The target is a CREG-like beta-barrel domain-containing protein from Hyphomicrobiales.

Target sequence: MGEENASDKAGGPDHAQLARAVLAGARAGTLATLLPDGAPFASLVTVGFDEEGAPLLLLSKLAVHTQNVERDSRASLLLVEPSAQPDRLAESRLSLVGRLVPAAHQEPARERFLASHPEAAGYARFGDFRIFRFQTAHGHLVAGFGRIATIPAERLHLPLPA

Starting nanobody, numbered sequentially: QVQLQESGGGLVQAGGSLRLSCAKSGRSFRAYIDGWFRQAPGKEREFVAAIRVGHGSTNYADSVKGRFTILRDKGMNTAYLQMNSLEPEDTAVYYCAAFLITEDMEPTMGFWGQGTQVTVSS

Modelled complex:
Amino acid sequence: MGEENASDKAGGPDHAQLARAVLAGARAGTLATLLPDGAPFASLVTVGFDEEGAPLLLLSKLAVHTQNVERDSRASLLLVEPSAQPDRLAESRLSLVGRLVPAAHQEPARERFLASHPEAAGYARFGDFRIFRFQTAHGHLVAGFGRIATIPAERLHLPLPA
Amino acid sequence: QVQLQESGGGLVQAGGSLRLSCAKSGRSFRAYIDGWFRQAPGKEREFVAAIRVGHGSTNYADSVKGRFTILRDKGMNTAYLQMNSLEPEDTAVYYCAAFLITEDMEPTMGFWGQGTQVTVSS
Repeated sequence: MGEENASDKAGGPDHAQLARAVLAGARAGTLATLLPDGAPFASLVTVGFDEEGAPLLLLSKLAVHTQNVERDSRASLLLVEPSAQPDRLAESRLSLVGRLVPAAHQEPARERFLASHPEAAGYARFGDFRIFRFQTAHGHLVAGFGRIATIPAERLHLPLPA
Repeated sequence: QVQLQESGGGLVQAGGSLRLSCAKSGRSFRAYIDGWFRQAPGKEREFVAAIRVGHGSTNYADSVKGRFTILRDKGMNTAYLQMNSLEPEDTAVYYCAAFLITEDMEPTMGFWGQGTQVTVSS
């Protein structure tokens, strides 16, 4: 009978609450996508959220990460809680794992994105930009003092993938 | 690094016209978007107009459509906002902005001017 490793088990209520706090405070993140040969590609993205709390990204169809997810929708999105702390590795962070696909209803999603990122109004409606929605399967939280957990999407109050 | 300087603001009577200029200096970037935003006292900064470099496509806020025109010179060093049929509700600080399209094709860098006051009297 094997013992459960604390770092491998699903997080308790306060881990889920910490993860939701990172999610609620995020305005940018690091998006990981897959190149044609399967190699990972990381890029910086501005992050908004829809009414269900799912991440929204405004992406140009010319961008490498957009071409990557059009071919293979698997993605990860790293969100970091903003902090005045001098040690960046002490900051709470959440890696969302799932798929990145075009939002089903572009104009409502664009309006939602613009509500939190009004500066994007200068480019959001040019024809090469679309809103993509992150379909989260789970999140991986790393917070200070050894608080590490894998949290399913429903515990993050995020909709499950369709 | 891109630096932006607005000019052309001032006081004008309702129904009048002004032309704002936004001079850009620094290294030239070929794929960017020029924009104008404004902020009235006590209100959030709002979008006014934008023009895509290269293709020349434009977008306007509904409140200024038909009255304002965004233009740029062929060298793409200066963007203009022609404001006609001005109303007191157009009173605001007007900011020019440039959004660079980087090699990862993300317009995540916005450069902003310091703003120029436009006051429209009744």

All structures and binding effects described here are computed; none are measured.

Q: The starting binder, the first template, has no reliable pose, so the contacts of its CDR3 residue Thr108 are unknown. What would you expect from T108V?

A: Expect stronger binding, probably. Val108 packs against target Tyr123 and Phe129, whose rings likely prefer a methyl group to threonine's hydroxyl. This variant becomes the template.

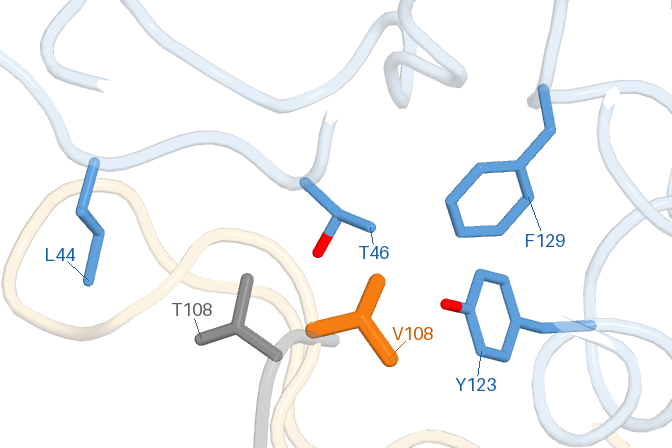
T108V near target Tyr123 and Phe129, with the old side chain gray, the new one orange and target residues blue. Here and below, any dashes link polar atoms that lie close in one sampled model; only those that persist from model to model count as bonds in the text.

Q: In the binder's CDR2, Arg52 and Asn59 touch target Phe126, and Arg52 forms a salt bridge with target Asp128. Asp104 in CDR3 has no steady partner. Is R52K/N59I/D104E an upgrade?

A: Yes, a predicted upgrade, and all three mutations are kept. Their partners are unchanged, while binder Glu106 gains contact with target His65. The contacts do not reveal which mutation helps.

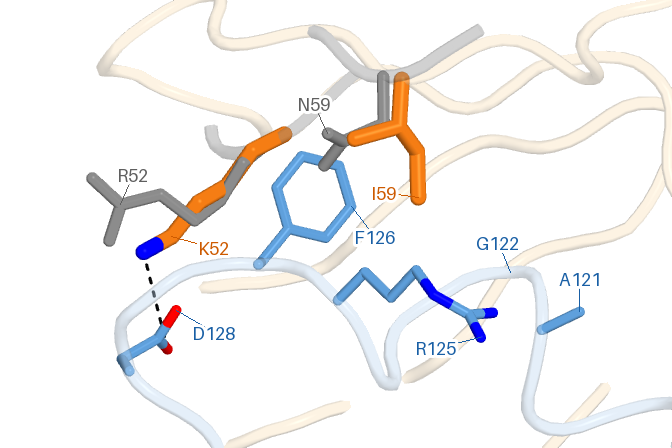
R52K and N59I near target Arg125, Phe126 and Asp128.

Q: Binder Ile59 rests on target Phe126. In CDR3, Phe99 covers target Gly122 and Tyr123, and Val108 meets target Tyr123 and Phe129. Would binding be better or worse after I59Q/F99N/V108F?

A: Far worse, by prediction, so the template stands. No dependable pose remains. Removing one ring and crowding in another may spoil the fit around target Tyr123.

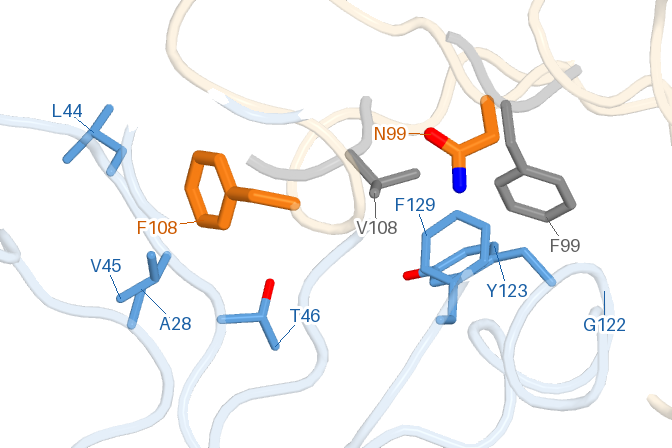
V108F and F99N near target Gly122, Tyr123 and Phe129.

Q: Binder Ile33, in CDR1, contacts target Tyr123 and Phe126. Thr58 in CDR2 grazes target Phe126, and Ile101 in CDR3 meets target Phe129. What is the net effect of I33M/T58V/I101L?

A: A large predicted loss, and nothing is kept. Met33 lies on target Gly122 and Tyr123, Val58 still grazes, and Leu101 loses steady contact. The pose shifts, parting binder Phe37 and Phe99 from target Gly122, and binder Ala50 from target Phe126. Shape seems to matter even among hydrophobic side chains.

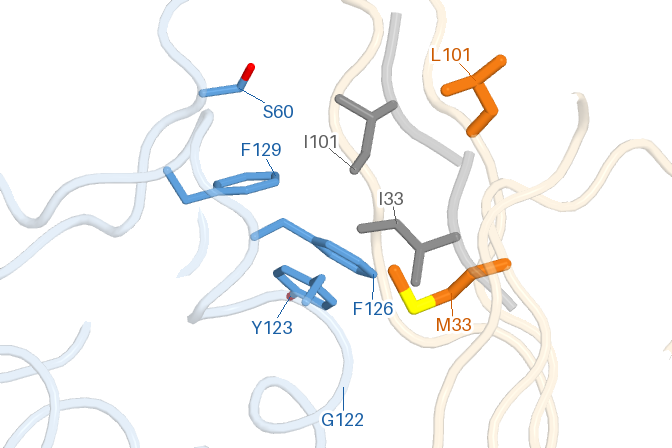
I33M and I101L near target Tyr123, Phe126 and Phe129.

Q: Binder Glu106, in CDR3, touches target Ser43 and hydrogen-bonds to target His65, while binder Ile33 and Phe99 share target Tyr123. What would you expect from I33G/F99N/E106R?

A: Expect much weaker binding, likely. The variant cannot be placed reliably and is dropped. It removes two hydrophobic side chains and reverses a charge, any of which could contribute.

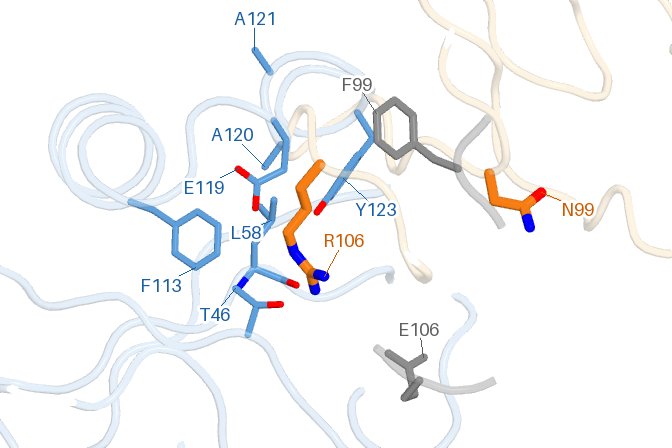
E106R and F99N laid onto the template's pose, near target Thr46, Leu58 and Tyr123.

Q: Binder Ser57, in CDR2, touches target Phe126. In CDR3, Glu106 holds target Ser43 and His65, and Gly110 has no steady partner. Is S57E/E106G/G110I an upgrade?

A: Yes, it is a computed upgrade and the new template. Glu57 stays on target Phe126, and Ile110 reaches target Glu119. Gly106 only brushes target Ala63 and His65, and binder Pro107 leaves target Val45. The added packing may outweigh the lost hydrogen bond, though no mutation is isolated.

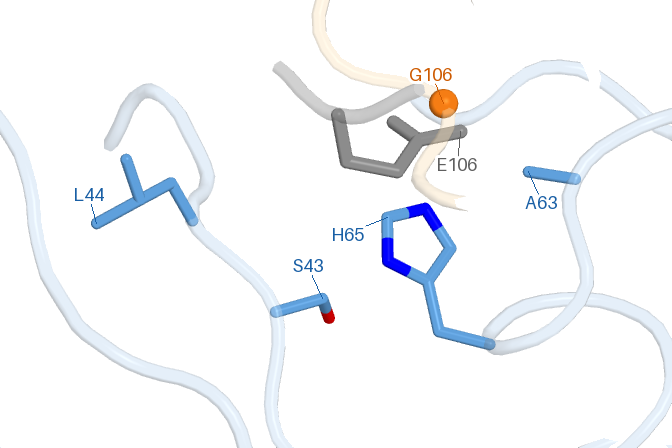
E106G near target Ser43, Ala63 and His65.

Q: Binder Ile59 lies against target Phe126. Would binding be better or worse after the reversion I59N?

A: Neither, it is predicted to be similar, and the template keeps Ile59. Asparagine meets the same ring, so this contact apparently does not require a hydrophobic side chain.

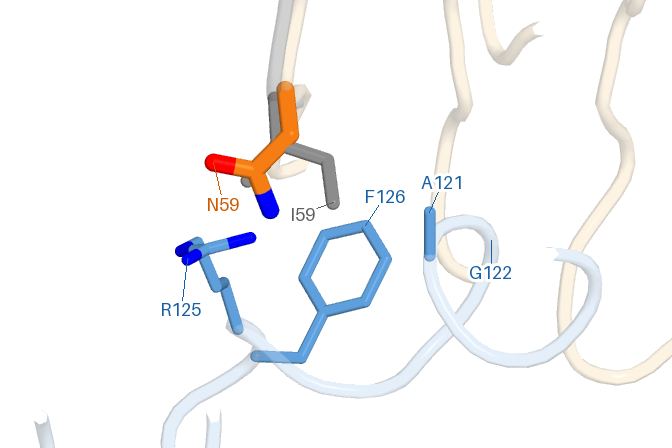
I59N near target Arg125 and Phe126.

Q: Binder Pro107, in CDR3, skims target Leu44. What is the net effect of P107E?

A: Essentially no predicted effect, so Pro107 stays. Glu107 hydrogen-bonds to the backbone of target Leu44, and binder Glu104 gains a backbone hydrogen bond with target Val64. These bonds may merely replace ones made with water.

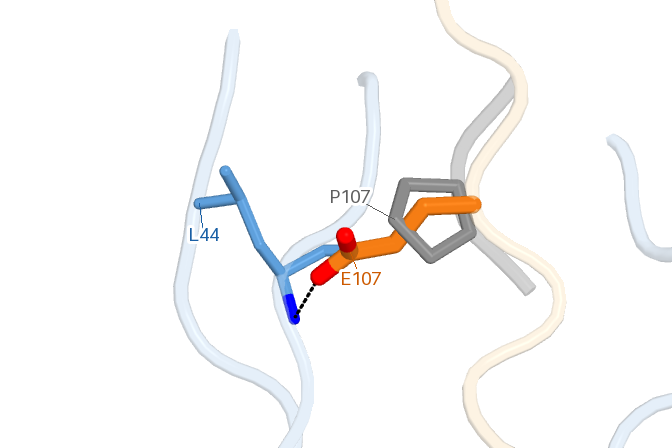
P107E beside target Leu44.

Q: Binder Ile59 meets target Phe126, binder Gly106 brushes target Ala63 and His65, and binder Val108 sits on target Tyr123 and Phe129. What would you expect from I59F/G106E/V108F?

A: Expect far weaker binding; the template is unchanged. Phe59 lies on target Arg125, and Glu106 makes only glancing contacts. Phe108 has no steady partner, and binder Ile101 loses target Phe129. A ring may be too large for the space valine fills.

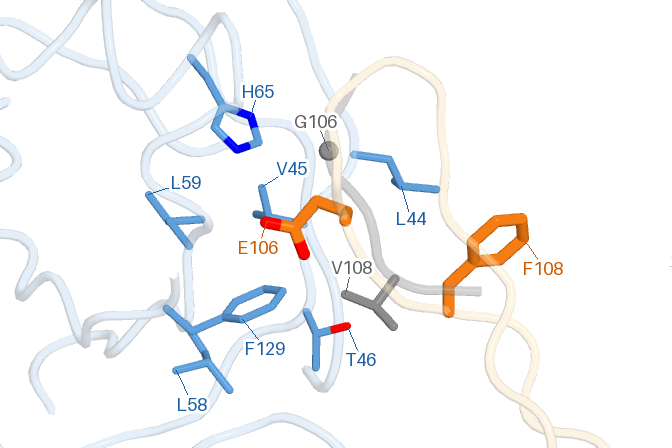
G106E and V108F near target Thr46, His65 and Phe129.

Q: In the binder's CDR3, Phe99 covers target Gly122 and Tyr123, Met109 has no lasting contact, and Ile110 touches target Glu119. Is F99I/M109R/I110T an upgrade?

A: No, it is a predicted downgrade and is set aside. Ile99 keeps both partners, but neither Arg109 nor Thr110 engages the target. Losing the ring or the packing on target Glu119 could explain it.

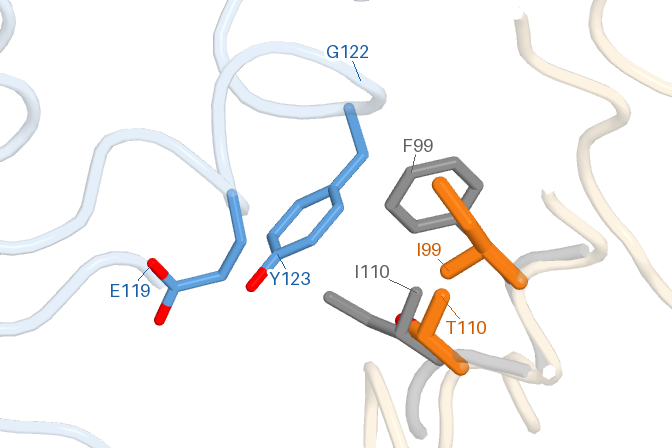
F99I and I110T near target Glu119, Gly122 and Tyr123.

Q: In CDR2, Ala50 sits against target Gly122 and Phe126, and Lys52 touches that ring while pairing with target Asp128. Binder Phe99 covers target Gly122 and Tyr123. Would binding be better or worse after A50W/K52T/F99Y?

A: Far worse in the model, with no credible pose, so the template stays. Tryptophan probably overfills alanine's space, and threonine cannot form the salt bridge.

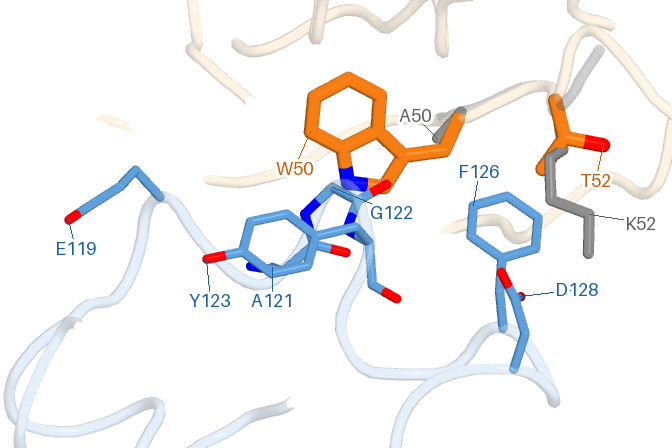
A50W and K52T laid onto the template's pose, near target Gly122, Phe126 and Asp128.

Q: Binder Met105, in CDR3, lightly touches target Ser43, Leu44, Ala63 and His65, while binder Phe99 and Val108 share target Tyr123. What is the net effect of F99L/M105I/V108P?

A: A net loss in predicted binding, and nothing is kept. Ile105 reaches target Phe41 and Pro108 retains valine's partners, but Leu99 loses target Gly122. Reduced coverage there, or proline's constrained backbone, may be responsible.

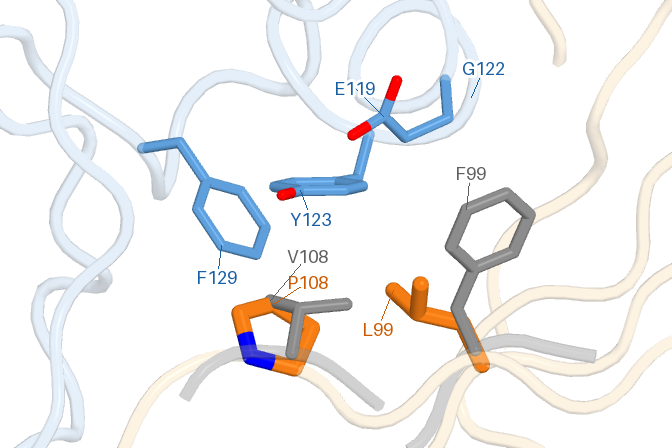
F99L and V108P near target Gly122, Tyr123 and Phe129.

Q: Binder Ile59 touches target Phe126. In CDR3, Ile101 meets target Phe129, and Glu103 grazes target Leu62 and Val64. What would you expect from I59N/I101F/E103T?

A: Expect stronger binding, probably; this becomes the template. Asn59 keeps its partner, and Phe101 settles on target Ser60, Leu62 and Ala63. Thr103 packs against target Leu62 and forms a backbone-to-backbone hydrogen bond with target Val64. Since I59N is neutral in its own trial, the gain likely comes from the CDR3 pair.

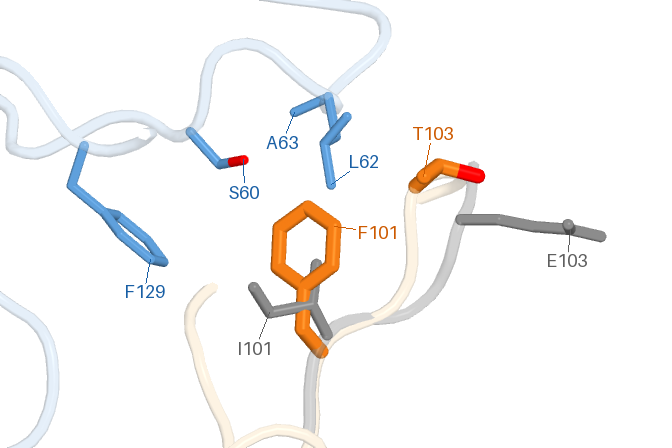
I101F and E103T near target Ser60, Leu62, Ala63 and Phe129.

Q: In CDR1, Phe29 has no steady partner and Ile33 contacts target Tyr123 and Phe126. Binder Pro107 now rests on target Leu44. Is F29D/I33A/P107E an upgrade?

A: Yes, a predicted upgrade, and all three carry forward. Asp29 stays unengaged, Ala33 only skims target Phe126, and Glu107 keeps target Leu44. Binder Tyr32 gains target Phe126 and Asp128, and binder Glu57 hydrogen-bonds to the backbone of target Gly127. The smaller Ala33 may let its neighbors approach this target loop.

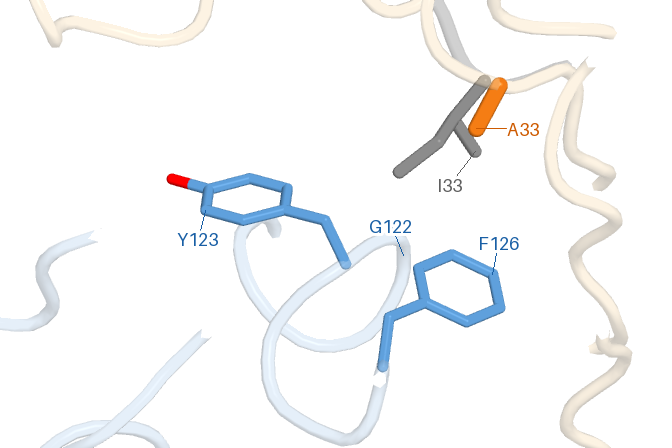
I33A near target Gly122, Tyr123 and Phe126.

Q: Binder Asn59 contacts target Arg125 and Phe126, binder Phe99 covers target Gly122 and Tyr123, and binder Glu107 meets target Leu44. Would binding be better or worse after N59D/F99A/E107S?

A: Much worse, as computed, so the template holds. Asp59 keeps only target Arg125, Ala99 hardly reaches target Tyr123, and binder Thr103 loses its backbone bond. Ser107 bonds to the backbone of target Leu44 and binder Ile110 gains target Tyr123, but these seem poor substitutes for the lost ring and contacts.

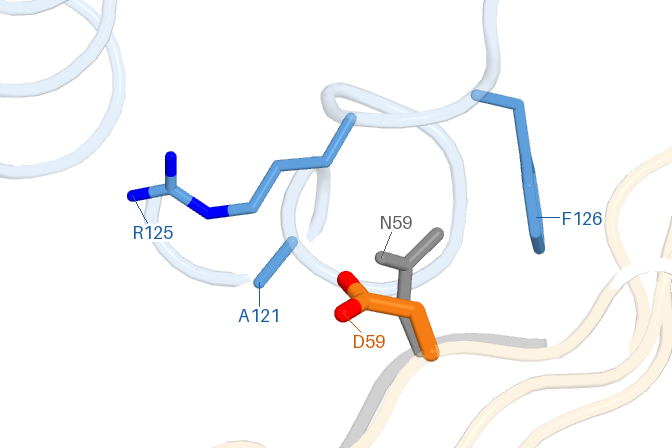
N59D near target Ala121, Arg125 and Phe126.

Q: Binder Thr103 touches target Leu62 and shares a backbone hydrogen bond with target Val64. What is the net effect of T103Y?

A: No appreciable effect is predicted, and Thr103 stays. Tyr103 loses the packing but keeps the bond, plausibly because it involves no side chain. Binder Phe101 and Met105 gain target Phe129 and Phe41, respectively, perhaps compensating.

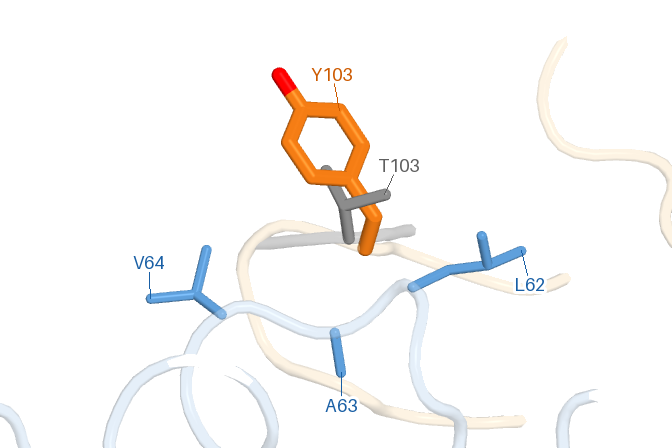
T103Y near target Leu62, Ala63 and Val64.

Q: Binder Tyr32, in CDR1, touches target Phe126 and Phe129 and hydrogen-bonds to target Asp128. Binder Thr58 grazes target Phe126, and binder Phe101 covers target Ser60, Leu62 and Ala63. Is Y32H/T58W/F101W an upgrade?

A: No, it is a modelled downgrade and is dropped. His32 disengages, Trp58 still only grazes, and Trp101 moves to target Asp128 and Phe129. Binder Asn59 loses target Phe126, and binder Glu57 nears the similarly charged target Asp128. Lost packing and repulsion probably both contribute.

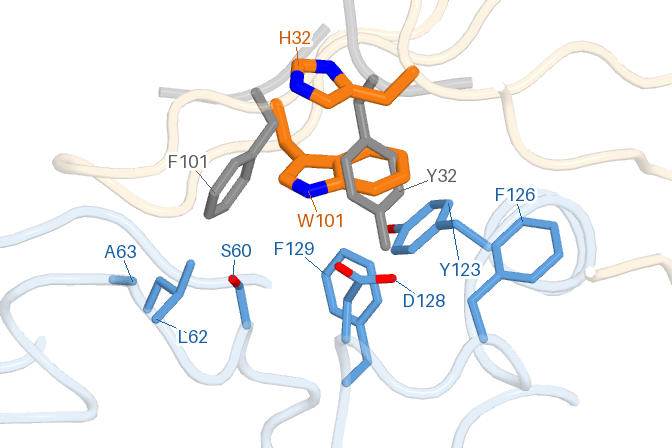
F101W and Y32H near target Leu62, Phe126, Asp128 and Phe129.

Q: Binder Tyr32, Asn59 and Val108 together cover target Tyr123, Arg125, Phe126, Asp128 and Phe129. Would binding be better or worse after Y32V/N59Y/V108E?

A: Far worse, by prediction, and the template stands. No trustworthy pose emerges. Glu108 would likely bury a charge against aromatic rings, and Val32 cannot supply tyrosine's hydrogen bond.

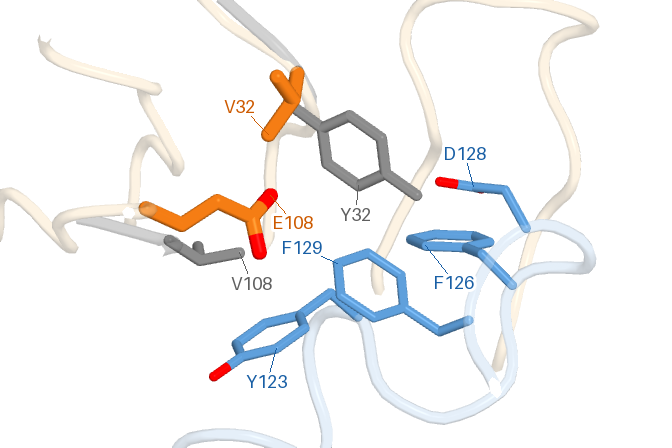
V108E and Y32V laid onto the template's pose, near target Tyr123, Asp128 and Phe129.

The best design is the template formed by F29D/I33A/P107E, with a confidently modelled interface and far better predicted binding than the start.

Its sequence: QVQLQESGGGLVQAGGSLRLSCAKSGRSDRAYADGWFRQAPGKEREFVAAIKVGHGETNYADSVKGRFTILRDKGMNTAYLQMNSLEPEDTAVYYCAAFLFTTEMGEVMIFWGQGTQVTVSS

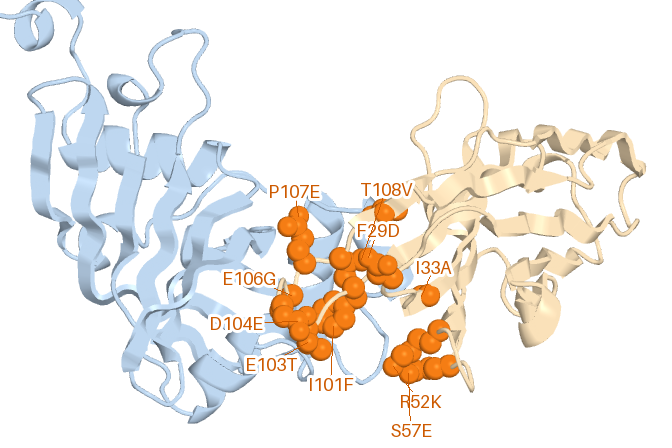
The final complex, with the target pale blue, the binder pale orange and side chains that differ from the start as orange spheres.

The predictions favor a binder that fits closely around target Gly122, Tyr123, Phe126 and Phe129. On the binder, that means a compact, hydrophobic Val108, the only gain isolated in a trial, with an aromatic Phe99 and a small Ala50. Binder Tyr32 and Lys52 combine packing with polar bonds to target Asp128. Binder Ile110 and framework Phe37 and Phe47 cover the target helix from Glu119 to Gly122.

They also favor a second foothold at target Ser60 to Val64, through binder Phe101 and a backbone hydrogen bond from position 103, which accepts threonine or tyrosine. Binder position 59 similarly accepts asparagine or isoleucine.

They disfavor replacing binder Phe99 or Tyr32, putting bulk, charge or proline at 108, and enlarging Ala50 while removing the Lys52 salt bridge, although each warning comes from combined mutations. Extra hydrogen bonds alone do not ensure better predicted binding.